Client: The target is a DUF3368 domain-containing protein from Cyanophyceae, and the binder is an antibody Fv.
Target sequence: MLIKRVIINSSPLIVLFKSKQTDLLPQLFDEILVPGAVWDEVTAGRKNDVAATGLMKVSWAQRIEMTEISPEVLAWDLGKGESAVLGLALKKPGFAVIIDDRAARRCAQSFGVVTMLF
Starting design: VH: QVQLVQSGAEVKKPGASVKVSCKASGYDLRFNLVTWVRQAPGQGLEWMGWILALFGLTNYAQRLQGRVTMTTDTSTSTAYMELRSLRSDDTAVYYCARLVFDPSSRYHRWFDPWGQGTLVTVSS VL: DIQMTQSPSSLSASVGDRVTITCRASQSISDRVNWYQQKPGKAPKLLISAGSDLQSGVPSRFSGSGSGTDFTLTISSLQPDDFATYYCQQYQGMSATFGQGTKLEIK

Backbone model:
Amino acid sequence: MLIKRVIINSSPLIVLFKSKQTDLLPQLFDEILVPGAVWDEVTAGRKNDVAATGLMKVSWAQRIEMTEISPEVLAWDLGKGESAVLGLALKKPGFAVIIDDRAARRCAQSFGVVTMLF
Amino acid sequence: QVQLVQSGAEVKKPGASVKVSCKASGYDLRFNLVTWVRQAPGQGLEWMGWILALFGLTNYAQRLQGRVTMTTDTSTSTAYMELRSLRSDDTAVYYCARLVFDPSSRYHRWFDPWGQGTLVTVSS
Amino acid sequence: DIQMTQSPSSLSASVGDRVTITCRASQSISDRVNWYQQKPGKAPKLLISAGSDLQSGVPSRFSGSGSGTDFTLTISSLQPDDFATYYCQQYQGMSATFGQGTKLEIK
């Protein structure tokens, strides 16, 4: 089954921007969600950081604010960005998550959230 | 500069499997789709599917679904195509090719470069 | 899903002739057509992208035209090096379909 809708974490975004490969994302996917916590993490860095400036310029990234994260996700004690990604995925059926952390992957699998290995 | 080099010719019996390799150089395999296309003797080109190593994503031609597996090893910059349950009509030259997106547009795309091809012969 | 019907399947022509090869798509594909040349024992070589964009190093006697469903590859003055099989190729997303090919033989 083709995956067309994704929620992406900070580390994959930063790597893609620094390698100048972010144009691949809108070619693969129809919707690309970035939780507010992830957005803030990527953009909080140094001035002239390629990822920070790049994320603010692209038209394909949708910033999504999270008002609360399910206690079931919080129990996994993940990083703030990863918790936001998985919390959003539980509220958005049909979205896959792009993550690279082993604990976050195991959390996603425990909830039946489709993961894409980065 | 940019180059795809494939493994050598193979002879197989019906019912066996074959795994063809495609080594990429001059670019980063992780971020670029590899497409597989085959050509039976005296016939045209048949698109088989693609793989993107970055996310482990694959898309296979419906006719081959269930018999084909595409994989990559990014540490060796090599893509693989495995075709199982071989039949005599799987005899073909198998090509790998890089899918190129037009840098001025997200819209246009083509195959360049191609590997040199790998002849797979299926005979009893 | 989208089929490409290529014609003729083969043709013979003399050096200096104008040669036209056509492709018809089963539904409108705008300008999402590429043309490849393949010589015996060799991998295909891209000639034309986006319906009409000539690739670097391809002689100017090659041209592509068309939009929607009907596409044409033209060789304005056939040369001996042009003996080959030609394929049109459409794409949808990252999937592709090739026409069945046109074998061009020199008389």
């Amino acid at each position: 089954m083709l995956i067309k809708r994704v929620i992406i974490n900070s580390s994959p975004l930063i790597v893609l921007f620094k390698s100048k490969q972010t144009d691949l994302l809108p070619q693969l996917f129809d919707e690309i969600l970035v939780p507010g916590a992830v957005w803030d993490e990527v953009t909080a860095g140094r001035k002239n950081d390629v990822a920070a400036t790049g994320l603010m310029k692209v038209s394909w990234a949708q910033r999504i604010e999270m008002t609360e994260i399910s206690p079931e996700v919080l129990a996994w004690d993940l990083g703030k960005g990863e918790s936001a990604v998985l919390g959003l995925a539980l509220k958005k059926p049909g979205f896959a998550v792009i993550i690279d952390d082993r604990a976050a992957r195991r959390c996603a699998q425990s909830f039946g959230v489709v993961t894409m290995l980065f | 500069q940019v180059q795809l080099v494939q493994s050598g010719a193979e002879v197989k019996k019906p019912g066996a499997s074959v795994k063809v390799s495609c080594k990429a150089s001059g670019y980063d395999l992780r971020f670029n789709l590899v497409t597989w296309v085959r050509q039976a003797p005296g016939q045209g080109l048949e698109w088989m599917g693609w793989i993107l190593a970055l996310f482990g994503l694959t898309n296979y031609a419906q006719r081959l679904q269930g018999r084909v597996t595409m994989t990559t090893d990014t540490s060796t910059s090599t893509a693989y195509m495995e075709l199982r349950s071989l039949r005599s009509d799987d005899t073909a030259v198998y090509y790998c090719a890089r899918l190129v997106f037009d840098p001025s547009s997200r819209y246009h795309r083509w195959f360049d470069p191609w590997g040199q091809g790998t002849l797979v012969t299926v005979s009893s | 899903d989208i089929q490409m019907t290529q014609s003729p399947s083969s043709l013979s022509a003399s050096v200096g002739d104008r040669v036209t090869i056509t492709c018809r798509a089963s539904q409108s594909i705008s300008d999402r057509v590429n043309w490849y040349q393949q010589k015996p024992g060799k991998a295909p070589k891209l000639l034309i992208s986006a319906g009409s964009d000539l690739q670097s190093g391809v002689p100017s006697r090659f041209s592509g035209s068309g939009s929607g469903t009907d596409f044409t590859l033209t060789i304005s003055s056939l040369q001996p090096d042009d003996f080959a099989t030609y394929y049109c190729q459409q794409y949808q997303g990252m999937s592709a379909t090739f026409g069945q090919g046109t074998k061009l033989e020199i008389k």
Every structure and every binding effect we discuss comes from a prediction model, not from a laboratory measurement.

Client: Start with a triple variant in the heavy chain: VH F31->L in CDR-H1, with VH L54->N and VH N59->H in CDR-H2. Does this set of substitutions make the binder stickier to the target?

Consultant: No, much less sticky, by the prediction, so the starting design stays the current lead. Residue numbers here simply count along each chain. In the lead, VH F31 rests against target L16, S19 and Q21, VH L54 touches target F118, and VH N59 touches target L2. For the variant, the model can't settle on a dependable placement, so there are no new contacts to read. One plausible factor is that asparagine puts a polar group where leucine had met the greasy ring of target F118. Still, three residues change at once, and this result can't say which of them does the damage.

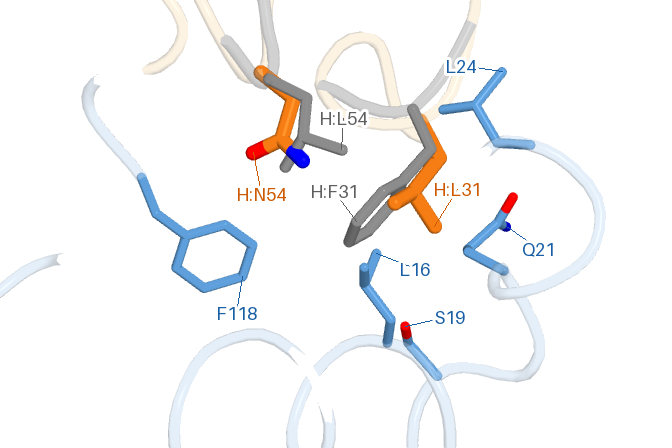
VH F31->L and VH L54->N laid onto the earlier design's pose, with the old side chains in gray, the new ones in orange and target residues L16, S19, Q21, L24 and F118 in blue. The close-ups each come from a single predicted structure, whose polar contacts are dashed; the discussion ignores those that don't recur across predictions.

Client: Stay at that CDR-H2 position, but go aromatic: VH L54->F, alone. Before I put it on the order sheet, tell me: does it hurt binding to the target?

Consultant: No, it is predicted to help, and the variant becomes the current lead. The leucine reaches only target F118. The phenylalanine keeps that contact and adds target V15 and L16. Next to it, VH F55 also picks up target L24, while VH L57 lets go of target F29 and VH R106 lets go of target P26. The likely reason is size: a larger hydrophobic side chain covers more of a greasy surface.

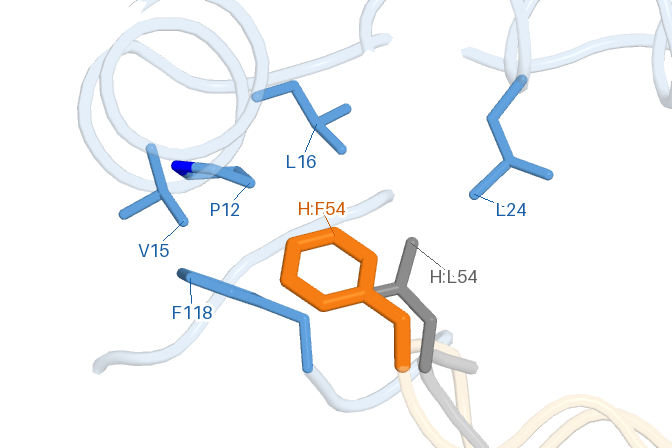
VH L54->F, shown with target residues P12, V15, L16, L24 and F118.

Client: Next is another triple: VH L33->M in CDR-H1, VH F55->W in CDR-H2 and VH F101->L in CDR-H3. We are trying to decide which designs to keep, so should this variant bind the target worse than the current lead?

Consultant: Yes, far worse, according to the model, and the lead doesn't change. VH F55 is the busiest residue in the lead, lying against target L24, L25, L28, F29, I98 and M116. VH F101 sits on target Q27, and VH L33 only grazes target L28. The variant again gets no trustworthy pose. Tryptophan is bulkier than phenylalanine and may not fit among so many neighbors, but that is a guess, because the other two substitutions could be just as responsible.

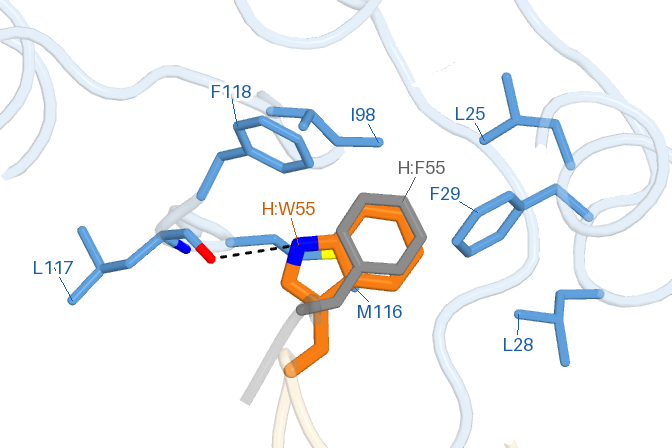
VH F55->W, shown with target residues L25, L28, F29, I98, M116, L117 and F118.

Client: Then take the CDR-H3 position by itself, with a polar side chain. Verdict on VH F101->Q?

Consultant: Detrimental, and predicted to be severely so; the lead stands. The contacts alone wouldn't tell you this. The glutamine still touches target Q27, as the phenylalanine does, and the side chain of VH R109 even gains a hydrogen bond to the backbone of that same residue. My inference is that the position needs a hydrophobic side chain, and that swapping it for a polar one costs more than the extra hydrogen bond returns.

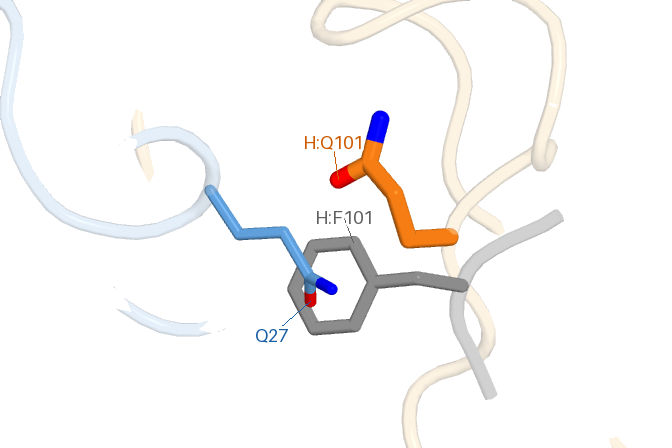
VH F101->Q, shown with target residue Q27.

Client: Back to CDR-H2, where a glycine sits right after VH F55. Does VH G56->R make this binder stickier to the target?

Consultant: Yes, stickier, as modelled, and this variant is carried forward as the lead. Glycine has no side chain to offer and comes only marginally close to target L117. Arginine lies against L117 and makes a side-chain hydrogen bond to the backbone of target F118. The simplest explanation is reach: a long side chain now occupies a spot where there was none.

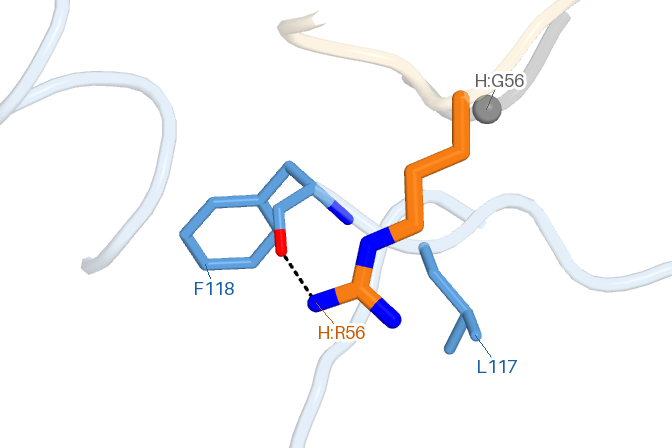
VH G56->R, shown with target residues L117 and F118.

Client: VH L33 in CDR-H1 has so far changed only as part of a group. Before I put VH L33->D on the order sheet, tell me: does it hurt binding to the target?

Consultant: Yes, binding is predicted to suffer badly, and the lead is kept. The leucine makes only slight contact with target L28, so the list of contacts doesn't foretell a loss this large. With aspartate, the model no longer offers a pose it trusts. The probable cause is charge: a negative group is placed near leucine, which can't compensate for it.

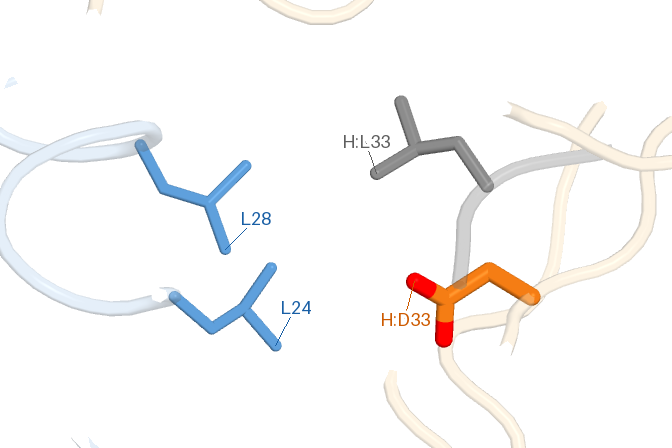
VH L33->D, shown with target residues L24 and L28.

Client: Now the phenylalanine the lead carries at position 54. We are trying to decide which designs to keep, so should VH F54->V bind the target worse than the current lead?

Consultant: Yes, worse, by the prediction, and the lead holds. In the lead, VH F54 spans target V15, L16, L24 and F118. Valine keeps only F118. Around it, VH F55 loses target F29, and VH R56 loses its hydrogen bond to the backbone of F118. Valine is hydrophobic too, so the shortfall is most likely one of size.

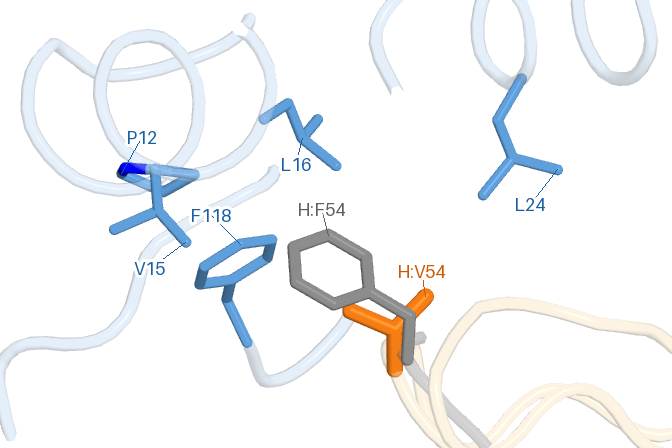
VH F54->V, shown with target residues P12, V15, L16, L24 and F118.

Client: What about the CDR-H1 aromatic, this time on its own? Verdict on VH F31->M?

Consultant: Detrimental, with a large predicted loss, so the lead remains. The methionine still meets target S19 and Q21 but drops L16, and the whole pose shifts. Some contacts appear: VH F54 to target P12, VH F101 to target L24, and a hydrogen bond from VH R109 to target Q27. Others go: VH L52 leaves target L28, and VH F55 leaves target L24 and F29. It seems that methionine, lacking the ring, doesn't hold this corner as phenylalanine does.

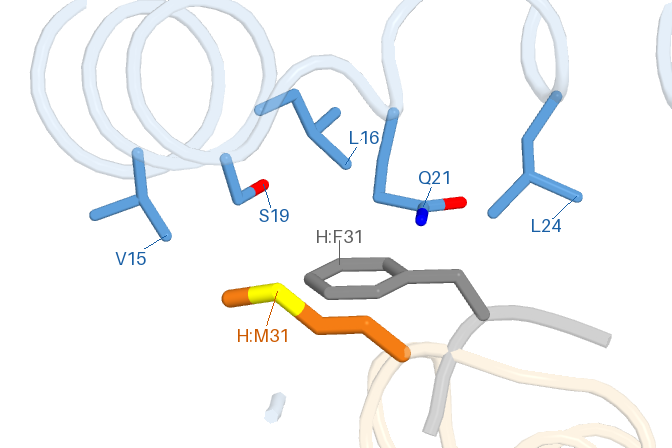
VH F31->M, shown with target residues V15, L16, S19, Q21 and L24.

Client: Here is a variant that spans both chains: VH F54->V, VH F101->L in CDR-H3, and VL I29->V in CDR-L1. Does it make the binder stickier to the target?

Consultant: No, less sticky, in the model's view, and the lead is unchanged. VH V54 is again left with target F118 alone, and the VH R56 hydrogen bond to that residue's backbone is lost again. VH L101 stays on target Q27, which also gains two hydrogen bonds, one from the backbone of VH D102 and one from the side chain of VH R109. VL M94 gives up target L28, and VL position 29 has no lasting contact either way. Since VH F54->V is predicted to be harmful alone, the smaller side chain probably accounts for some of the loss. What the other two substitutions contribute stays open.

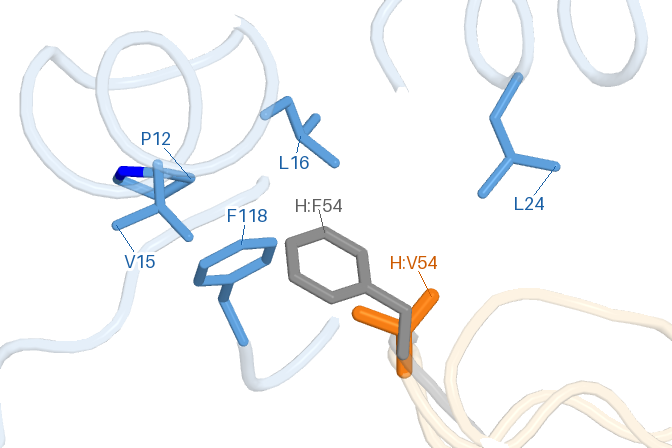
VH F54->V, shown with target residues P12, V15, L16, L24 and F118.

Client: Isoleucine is larger than valine. Before I put VH F54->I on the order sheet, tell me: does it hurt binding to the target?

Consultant: Yes, the computed binding is worse, and the lead stays put. Like valine, isoleucine holds on to target F118 and loses V15, L16 and L24. VH R106 gains target P26, which evidently doesn't make up for it. The extra carbon isn't enough, it seems; the aromatic ring covers ground that neither aliphatic side chain reaches.

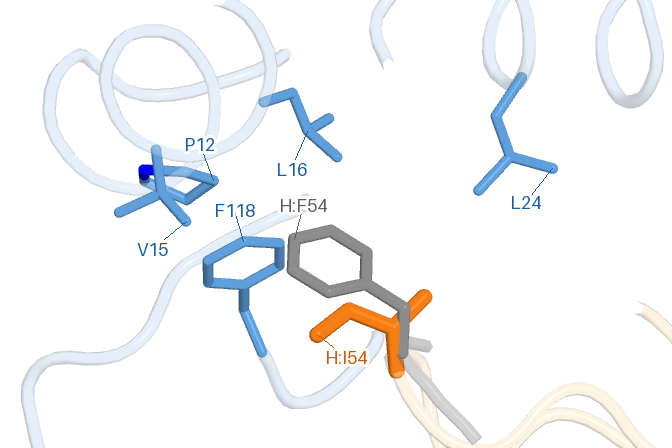
VH F54->I, shown with target residues P12, V15, L16, L24 and F118.

Client: Another triple: VH L57->M in CDR-H2, with VH F101->L and VH Y107->M in CDR-H3. We are trying to decide which designs to keep, so should this variant bind the target worse than the current lead?

Consultant: No, it should bind better, as predicted, and it becomes the new lead. VH L57 touches only target M116, whereas methionine there reaches L2, F29 and M116. VH L101 keeps target Q27, and VH M107 joins it there, where the tyrosine had no steady contact. VH W50 gains target L2, and Q27 gains hydrogen bonds from the VH D102 backbone and the VH R109 side chain. There are losses too: VH F55 to target L24, VL M94 to target L28, and the VH R56 hydrogen bond. Methionine's length may help at position 57, but the three substitutions arrive together and can't be ranked.

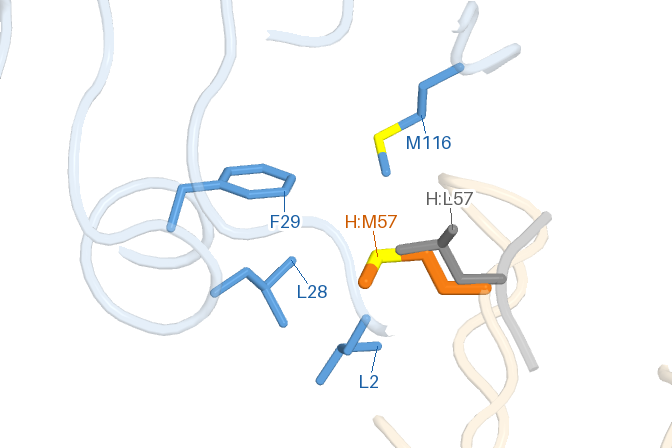
VH L57->M, shown with target residues L2, L28, F29 and M116.

Client: Position 31 again, keeping the ring and adding a hydroxyl. Verdict on VH F31->Y?

Consultant: Detrimental, by prediction, though less drastically than methionine was against its own lead. The current lead is kept. Tyrosine stays on target S19 and Q21 but loses L16. The added hydroxyl makes the ring more polar, which probably suits a leucine neighbor less well.

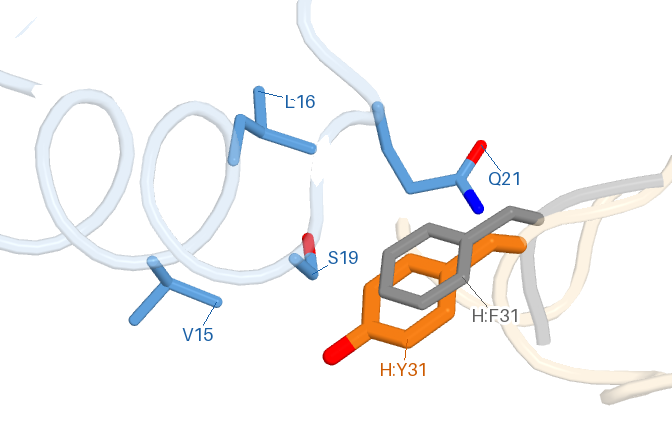
VH F31->Y, shown with target residues V15, L16, S19 and Q21.

Client: Suppose that same substitution comes with two more: VH F31->Y, VH T58->I in CDR-H2 and VH H108->F in CDR-H3. Does this variant make the binder stickier to the target?

Consultant: No, far less sticky, the model predicts, and the lead survives. The contacts don't explain it. Here VH Y31 keeps all three of its neighbors, target L16, S19 and Q21, and VH F55 even gains target L24. VH T58 had only a faint touch on target L2, which isoleucine loses, and VH position 108 has no steady contact before or after. Tyrosine alone is already predicted to be unfavorable, and which of the additions deepens the loss can't be told.

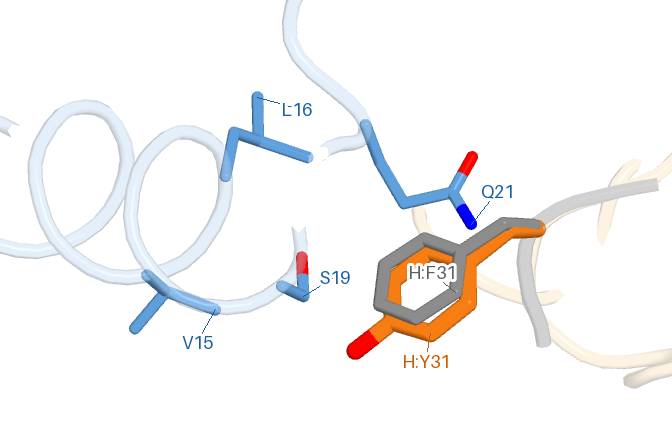
VH F31->Y, shown with target residues V15, L16, S19 and Q21.

Client: One in CDR-H3: VH P103->L. Before I put it on the order sheet, tell me: does it hurt binding to the target?

Consultant: Yes, binding is predicted to suffer heavily, and the lead isn't replaced. At the site itself the leucine looks adequate, since it keeps target D23, which the proline touches, and adds Q27. Elsewhere, VH M57 loses target F29 and VL M94 loses target L2. Those losses may play a part, but the contacts don't really account for so large a drop.

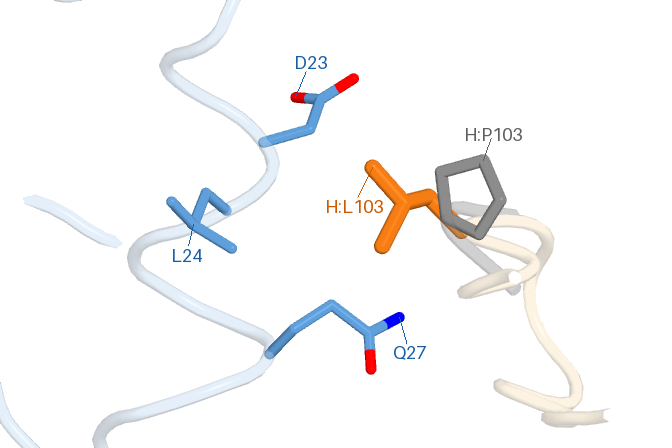
VH P103->L, shown with target residues D23, L24 and Q27.

Client: So which design comes out on top, and how does it differ from the start?

Consultant: The best is the lead from the VH L57->M, F101->L, Y107->M triple, which also carries VH L54->F and G56->R. It is predicted to bind far better than the starting design, and its modelled interface is confident.
Final design: VH: QVQLVQSGAEVKKPGASVKVSCKASGYDLRFNLVTWVRQAPGQGLEWMGWILAFFRMTNYAQRLQGRVTMTTDTSTSTAYMELRSLRSDDTAVYYCARLVLDPSSRMHRWFDPWGQGTLVTVSS VL: DIQMTQSPSSLSASVGDRVTITCRASQSISDRVNWYQQKPGKAPKLLISAGSDLQSGVPSRFSGSGSGTDFTLTISSLQPDDFATYYCQQYQGMSATFGQGTKLEIK

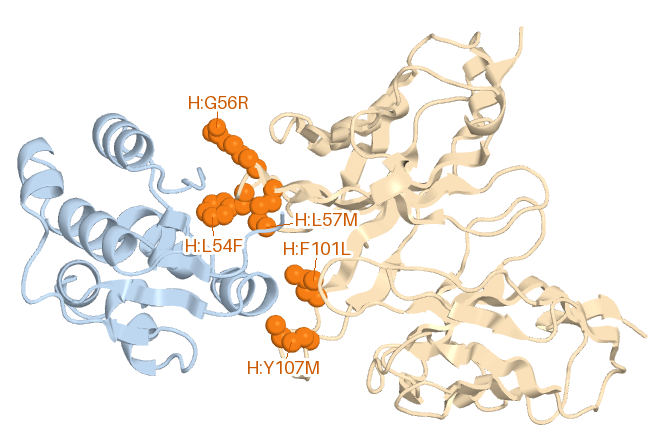
The whole final complex, with the target in pale blue, the binder in pale orange and the side chains that differ from the start as orange spheres.

Client: What does this target want from a binder?

Consultant: The predictions favor a heavy chain that presents large hydrophobic side chains to a mostly greasy surface. VH position 54 wants phenylalanine: leucine, isoleucine and valine all fare worse there, each reaching little beyond target F118. Position 31 also wants phenylalanine, to sit by target L16, S19 and Q21; tyrosine is worse and methionine much worse. Keep phenylalanine at 55, the center of the contacts, though tryptophan has been tried only alongside other changes. At 56, a long arginine beats glycine beside target L117.

Around target Q27, position 101 should stay hydrophobic. Glutamine is heavily penalized, while leucine is acceptable at least together with methionine at 57 and 107, a trio whose credit can't be divided. Keep proline at 103, even though the contacts don't say why. Above all, avoid a negative charge at 33, near target L28, and avoid judging a substitution by its contacts alone, since several variants keep or gain them and are still predicted to bind worse.